Engineer: The target is the bacterial protein annotated as "DNA damage-inducible gene in SOS regulon, dependent on cyclic AMP and H-NS".

Target sequence: MAVVTKYVVVREGIEKMTFTSKKEADAYDKMLDIADNLAPFLAESELEIDEVTCEKLSFYLAQHKELLLNLLKGVVPQKPETTEVKKTSKKAEAKNVGTKK

Starting minibinder: SPRARRRARRRAGRRLKRRIKRRIRRAVRGQPPKIRRFGRKAARRIEEIDDEDEELILILAVVALIIIAIKARKNN

This is the structural model for those sequences.
């Protein structure tokens, strides 16, 4: 017998996605937050993007944030310390939380 | 302590915002007023982001710089 823990991301009463890891659920929830911030930002750009395309682009960019962050490394000078990228993962705790005593 | 770590994240976010604002200012330098105005609006939106949310700050910064580049190309 196994206990399975699930984390459901809900927006406006609608279940968007279910995960077995809190880390993954939190990451998805943050992706939705990023999309919500990007949509009005794109709309104000005056690039003549209609609202449907603007929404789709916002989700696309939020889903692929890693690519955007990699581009930033070439645009904004950063200290080249690839070591100790604090990944703040601490995911060891997330795994332990999933098993719940 | 959790409070000390939170304060450190906020300081890091503030430093990042300063670097981003400088980069945006440089990107719109010499551009028409409309593009310069967009740069100021973008900086203002980024300033409003929670200092602890470095990822969101970076993402909006990248998008802002891309938009500025697109607008500059269209004006040329």
């Amino acid at each position: 017998m196994a206990v399975v823990t699930k984390y459901v991301v809900v927006r406006e009463g609608i279940e968007k996605m279910t995960f077995t890891s809190k880390k993954e659920a939190d990451a998805y929830d943050k992706m939705l937050d990023i999309a919500d911030n990007l949509a009005p930002f794109l709309a104000e750009s005056e690039l003549e993007i209609d609202e449907v395309t603007c929404e789709k682009l916002s989700f696309y960019l939020a889903q692929h944030k890693e690519l955007l962050l990699n581009l930033l490394k070439g645009v904004v000078p950063q200290k080249p310390e690839t070591t100790e990228v604090k990944k703040t993962s601490k995911k060891a705790e997330a795994k332990n939380v999933g098993t719940k005593k | 302590s959790p409070r000390a770590r939170r304060r450190a994240r906020r300081r890091a976010g503030r430093r990042l915002k300063r670097r981003i604002k400088r980069r945006i200012r440089r990107a719109v330098r010499g551009q028409p007023p409309k593009i310069r105005r967009f740069g100021r609006k973008a900086a203002r939106r980024i300033e409003e982001i929670d200092d602890e949310d470095e990822e969101l700050i970076l993402i909006l910064a990248v998008v802002a710089l891309i938009i500025i580049a697109i607008k500059a190309r269209k004006n040329n």

Analyst: All structures and binding outcomes here are computer predictions, not measurements.

Engineer: The first variant is R45F+L58E. Binder Arg45, on helix 2, touches target Phe41 and forms a salt bridge with Glu44. Binder Leu58, on helix 3, rests against target Leu69 and Leu72. Which way does binding move?

Analyst: Predicted binding improves, and this becomes the parent sequence. Phe45 covers target Pro40 and Phe41, while Glu58 still touches both leucines. An aromatic ring plausibly suits the nonpolar Pro40 and Phe41 surface, but this variant cannot separate the two mutations.

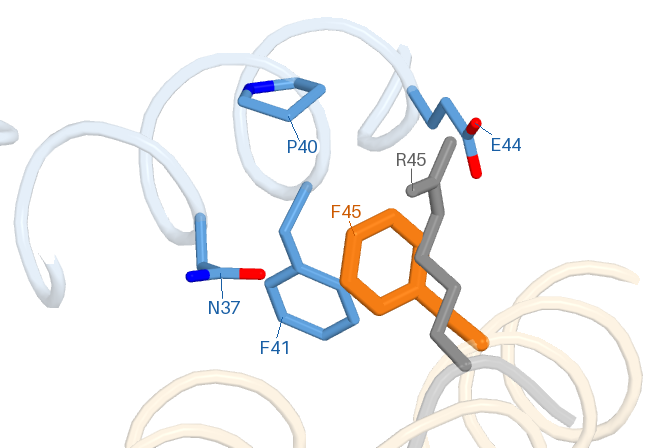
R45F beside target Pro40, Phe41 and Glu44, with the old side chain gray, the new one orange and target residues blue. In every panel, a dashed line is a polar contact in that particular model; the text counts only contacts that most of the models share.

Engineer: K71A shortens binder Lys71, on helix 3, which hydrogen-bonds to the backbone of target Ser45 and touches Leu47. Does the binder attach better?

Analyst: No, it is predicted to attach far less well, with no reliable bound arrangement. Alanine's side chain cannot make that hydrogen bond, so this end of the helix probably loses an anchor.

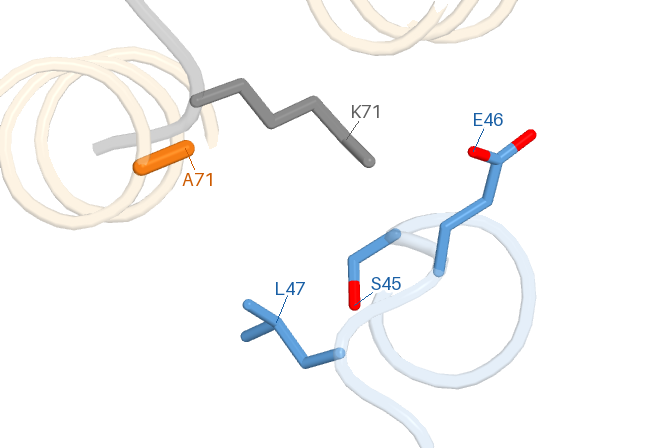
K71A near target Ser45, Glu46 and Leu47.

Engineer: E58M+I59W changes binder Glu58, against target Leu69 and Leu72, and binder Ile59, among target Ile34, Leu38, Lys65 and Leu69. Gain or loss?

Analyst: A large predicted loss, and the binder's placement becomes uncertain. Tryptophan may be too bulky for the space between the target's helices, though methionine could share the blame.

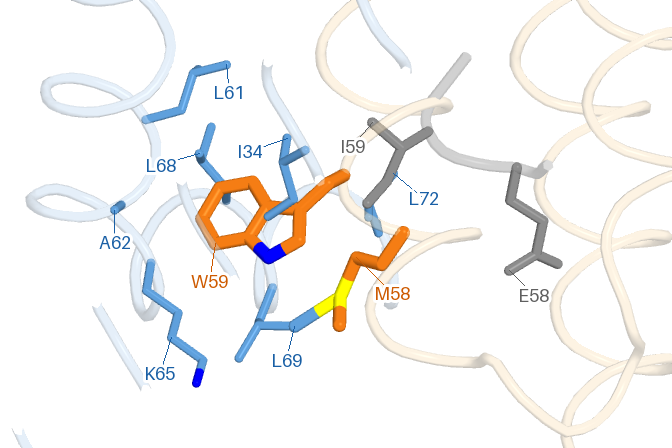
E58M+I59W among target Ile34, Lys65, Leu68, Leu69 and Leu72.

Engineer: F45H replaces the binder ring lying on target Pro40 and Phe41. Should I worry about binding?

Analyst: Yes, it is predicted to worsen. His45 keeps target Phe41 but loses Pro40. A smaller, more polar ring probably covers this patch less well.

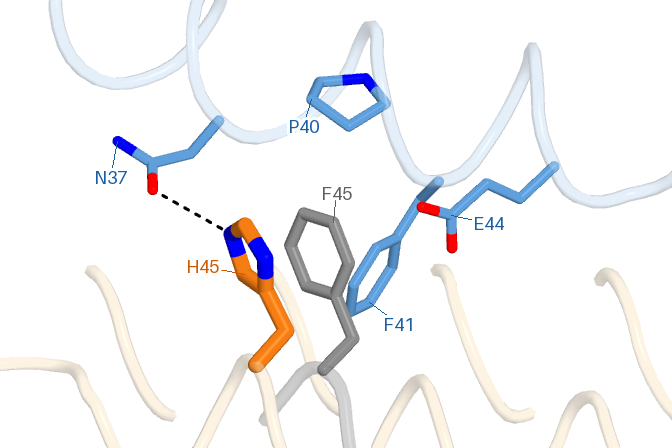
F45H beside target Pro40, Phe41 and Glu44.

Engineer: F45M puts methionine in place of that same binder phenylalanine, over target Pro40 and Phe41. What is the direction of any change?

Analyst: Modelled binding deteriorates sharply. Met45 also retains only target Phe41. Since methionine is nonpolar yet fares worse than histidine, a flat shape may matter here as well as hydrophobicity.

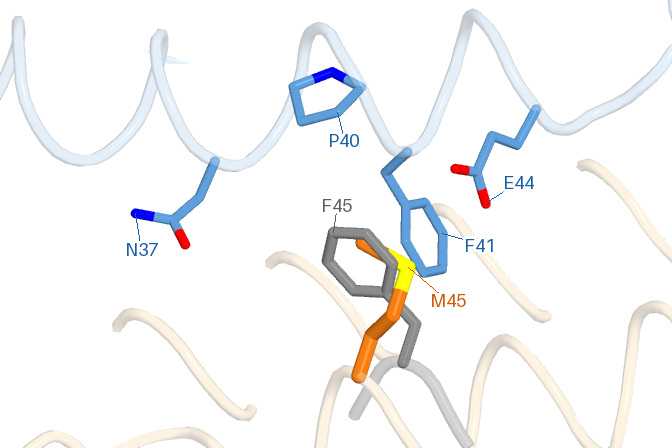
F45M beside target Pro40, Phe41 and Glu44.

Engineer: With I59K, lysine replaces the binder isoleucine nestled among target Ile34, Leu38, Lys65 and Leu69. Is attachment any better?

Analyst: No, it is expected to be much weaker, and no dependable complex emerges. Burying a positive charge among nonpolar side chains, next to target Lys65, is likely costly.

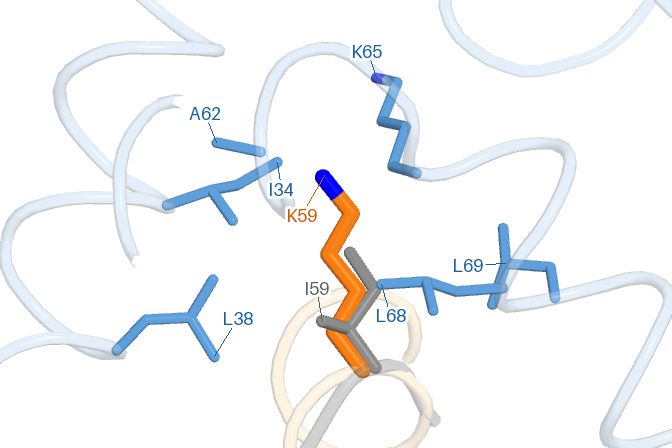
I59K laid onto the parent sequence's pose, among target Ile34, Leu38, Lys65 and Leu69.

Engineer: A42I enlarges binder Ala42, on helix 2, which touches target Phe41. Is that a gain or a loss?

Analyst: A large loss, by the prediction. Ile42 still meets target Phe41, but binder Glu58 comes away from target Leu69 and Leu72, and binder Lys41 loses its salt bridge to target Glu46. The added bulk may shift how the whole binder sits.

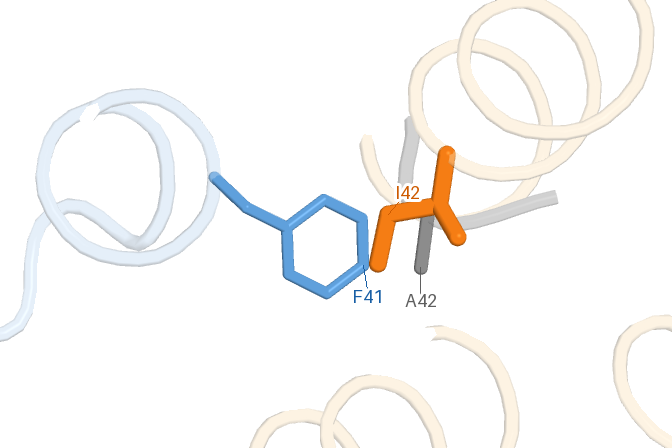
A42I against target Phe41.

Engineer: I59V trims a carbon from the binder side chain touching target Ile34, Leu38, Lys65 and Leu69. Could that wreck binding?

Analyst: No, it is predicted to enhance it, and I59V joins the parent sequence. Val59 touches only target Leu38, while binder Arg37 gains a salt bridge to target Glu46. The site seems tight, so a smaller nonpolar residue may let the helix settle better despite touching less.

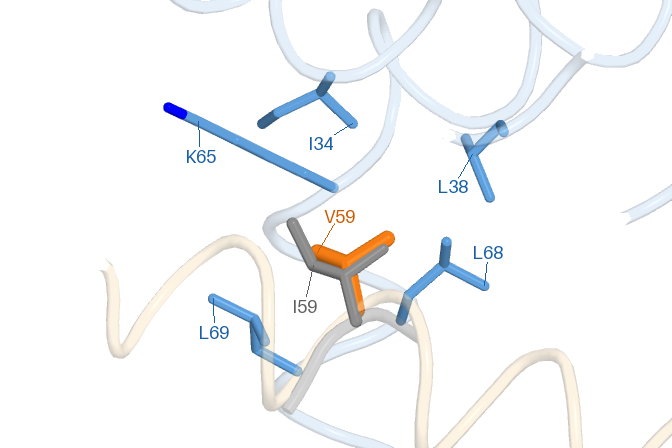
I59V among target Ile34, Leu38, Lys65 and Leu69.

Engineer: V63W changes binder Val63, on helix 3, which sits against target Leu38 and Phe41. How does binding respond?

Analyst: Computed binding deteriorates greatly, leaving no well-defined pose. This position lies in the middle of the interface, where there is probably no room for tryptophan.

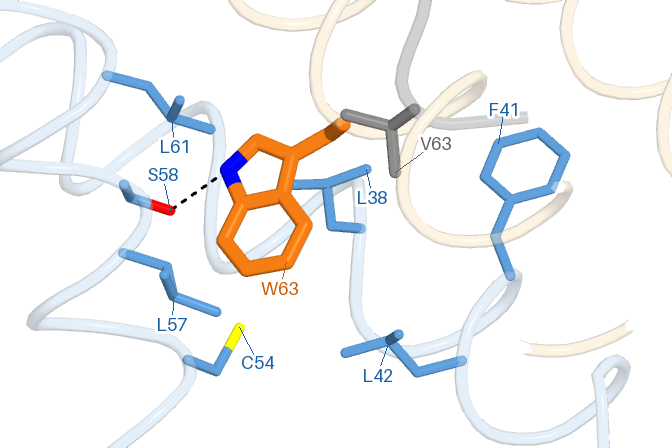
V63W among target Leu38, Phe41, Leu42 and Leu61.

Engineer: L56D replaces binder Leu56, early in helix 3, which contacts target Ile34 and Asn37. Does the binder hold on better?

Analyst: No, its predicted hold is far weaker, and it cannot be placed with confidence. Aspartate is shorter and charged, so it likely makes a poor cover for target Ile34.

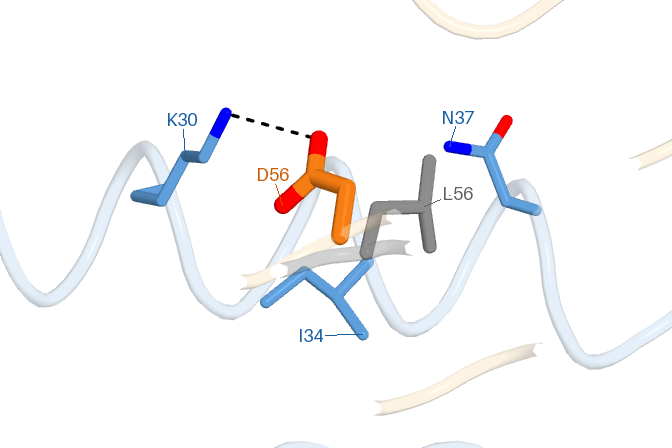
L56D near target Lys30, Ile34 and Asn37.

Engineer: R37V+E55A removes two binder charges. Arg37, on helix 2, pairs with target Glu46. Glu55, on helix 3, lies against target Lys65, close to the like-charged Glu66. Does binding gain or lose?

Analyst: It is predicted to lose heavily, with no trustworthy structure to inspect. Losing the salt bridge or the lysine contact may outweigh any relief from repulsion, but neither mutation can be singled out.

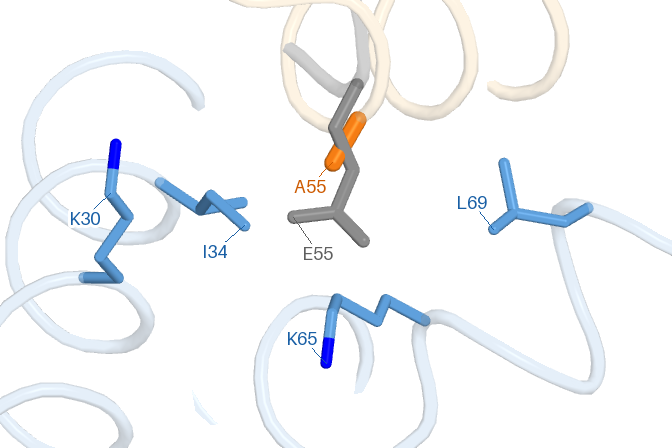
E55A near target Lys30, Ile34, Lys65 and Leu69.

Engineer: F45R restores the starting arginine where binder Phe45 covers target Pro40 and Phe41. Is there cause for concern?

Analyst: Yes, binding is predicted to worsen. Arg45 touches both residues and regains its salt bridge to target Glu44, while binder Arg37 loses its own to target Glu46. This isolates position 45 and suggests that an aromatic face is worth more here than a charge pair.

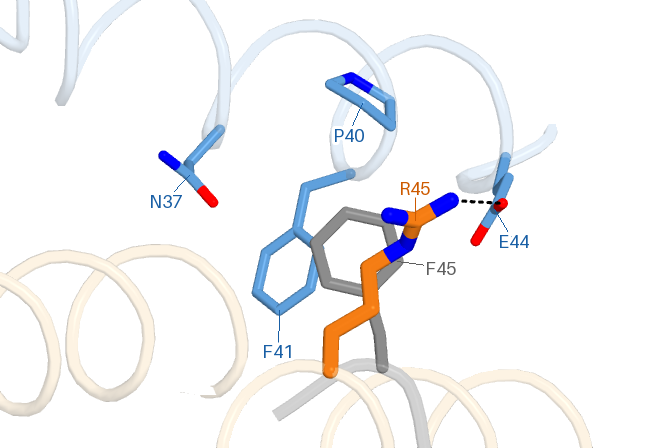
F45R beside target Pro40, Phe41 and Glu44.

Engineer: L56K puts a positive charge where binder Leu56 meets target Ile34 and Asn37. Which direction does binding take?

Analyst: Steeply downward, in the prediction. Lys56 forms a salt bridge with target Asp33 and keeps Asn37, but leaves Ile34. With both aspartate and lysine faring badly, nonpolar contact with that isoleucine looks important.

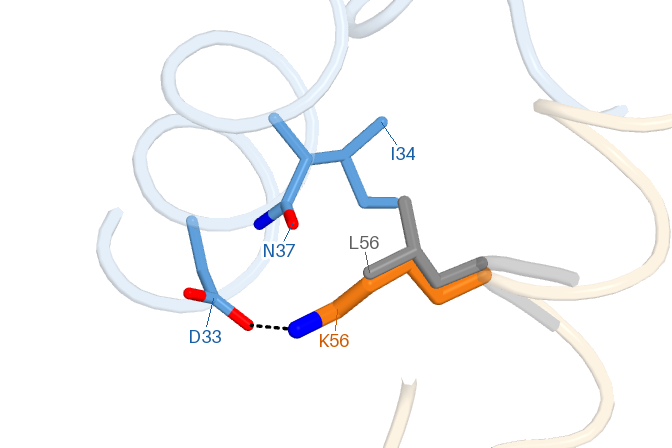
L56K near target Asp33, Ile34 and Asn37.

Engineer: E58Y swaps binder Glu58, lying along target Leu69 and Leu72, for tyrosine. Does it attach better than before?

Analyst: No, modelled attachment is much poorer. Tyr58 touches the same leucines, so its contacts don't explain the drop. Elsewhere, binder Arg37 loses its pairing with target Glu46.

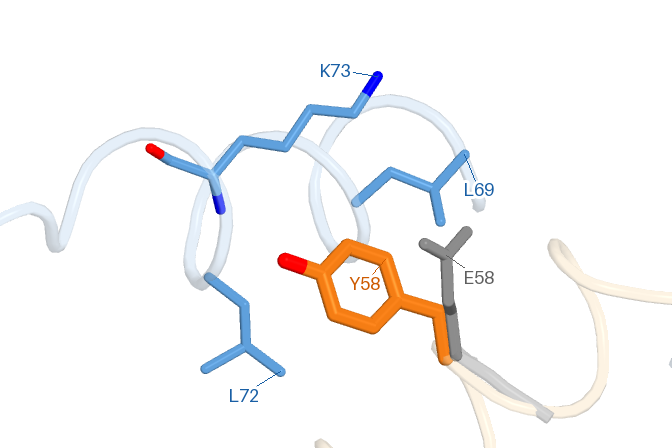
E58Y beside target Leu69, Leu72 and Lys73.

Engineer: E55Y replaces binder Glu55, which touches target Lys65 near Glu66. Would you call it a gain or a loss?

Analyst: A large computed loss, without a convincing bound pose. The negative charge may be useful beside target Lys65, or the ring may simply not fit.

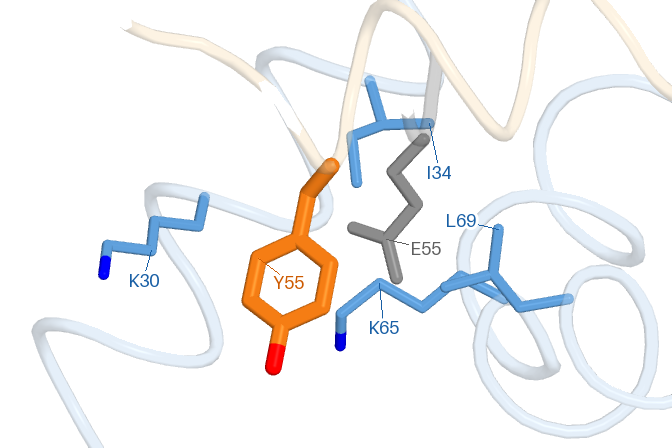
E55Y near target Lys30, Ile34, Lys65 and Leu69.

Engineer: K41R+D53E keeps both charges. Binder Lys41, on helix 2, only grazes target Glu44 and Glu46, while binder Asp53, in a loop, forms a salt bridge with target Lys30. Should I expect damage?

Analyst: Yes, predicted binding weakens. Arg41 pairs with target Glu46 as binder Arg37 lets go of it, and Glu53 finds no lasting partner. One bridge seems merely exchanged while the other is lost, though the two mutations' effects cannot be separated.

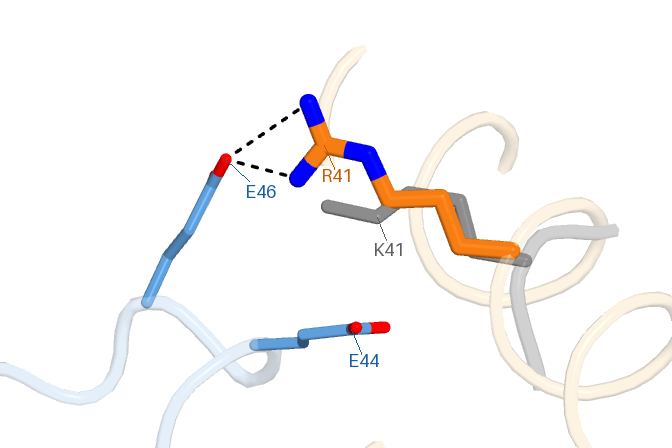
K41R near target Glu44 and Glu46.

Engineer: I20L changes binder Ile20, on helix 1, which makes no consistent contact with the target. Does binding shift either way?

Analyst: Predicted binding improves, and I20L enters the parent sequence. Leu20 reaches target Leu72, probably because its different branching extends the nonpolar interface. The bridge from binder Arg37 to target Glu46 disappears here too, so it appears dispensable.

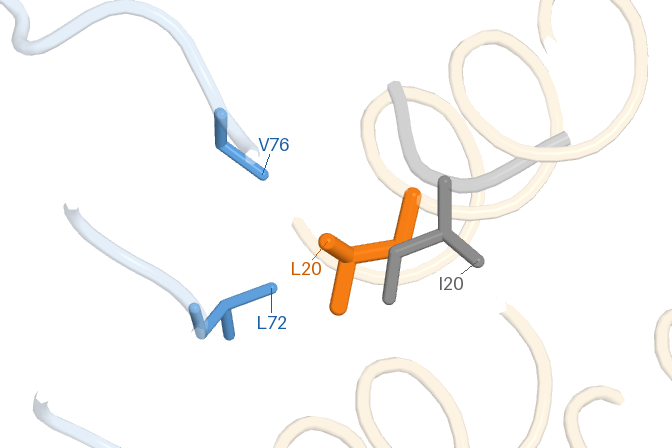
I20L near target Leu72 and Val76.

Engineer: V59L lengthens binder Val59, which now touches target Leu38 and Leu69. Does the binder attach more firmly?

Analyst: No, it is predicted to attach far less well. Leu59 reaches target Ile34, Lys65, Leu68 and Leu69, but both it and binder Val63 lose target Leu38. The longer side chain may lift the helix out of place, consistent with a site that prefers compact valine.

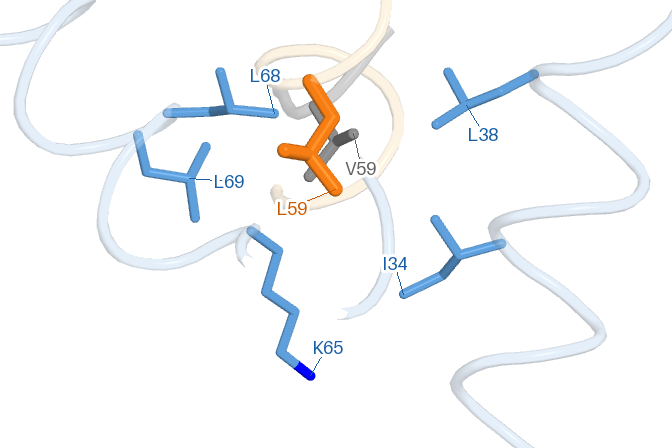
V59L among target Ile34, Leu38, Lys65, Leu68 and Leu69.

Engineer: Which design comes out best overall?

Analyst: The one carrying I20L+R45F+L58E+I59V. It is predicted to bind far better than the start, and its interface is modelled with confidence.

Final sequence: SPRARRRARRRAGRRLKRRLKRRIRRAVRGQPPKIRRFGRKAARFIEEIDDEDEELIEVLAVVALIIIAIKARKNN

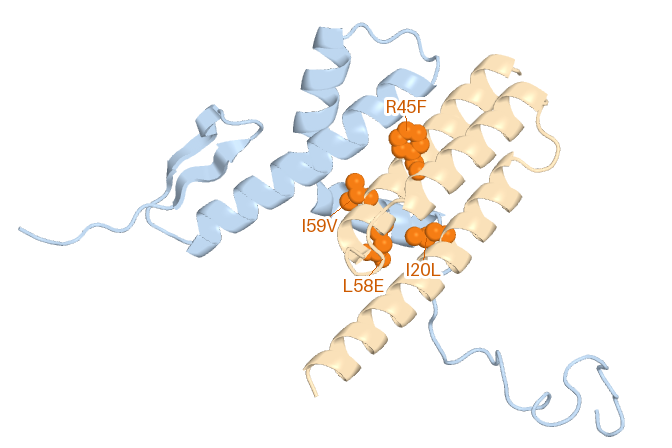
The whole final complex, with the target pale blue, the binder pale orange and side chains that differ from the start as orange spheres.

Engineer: What does this target want from a binder?

Analyst: The predictions favor a closely fitted nonpolar core. On binder helix 3, that means leucine at 56 against target Ile34, and compact valines at 59 and 63 against target Leu38. On helix 2, they favor a small alanine at 42 and an aromatic phenylalanine at 45, both on target Phe41. Leucine at 20 brings helix 1 onto target Leu72. Binder Phe38, Leu60, Val62, Ala64 and Ile67 also line the interface, though no variant tests them.

Around the edge, the predictions favor keeping binder Lys71 for the backbone of target Ser45, Glu55 beside target Lys65, and probably Asp53 for target Lys30. At binder position 58, glutamate fares much better than tyrosine.

They argue against extra bulk at binder positions 42, 59 and 63, charges at 56 or 59, and giving up nonpolar packing to gain a salt bridge.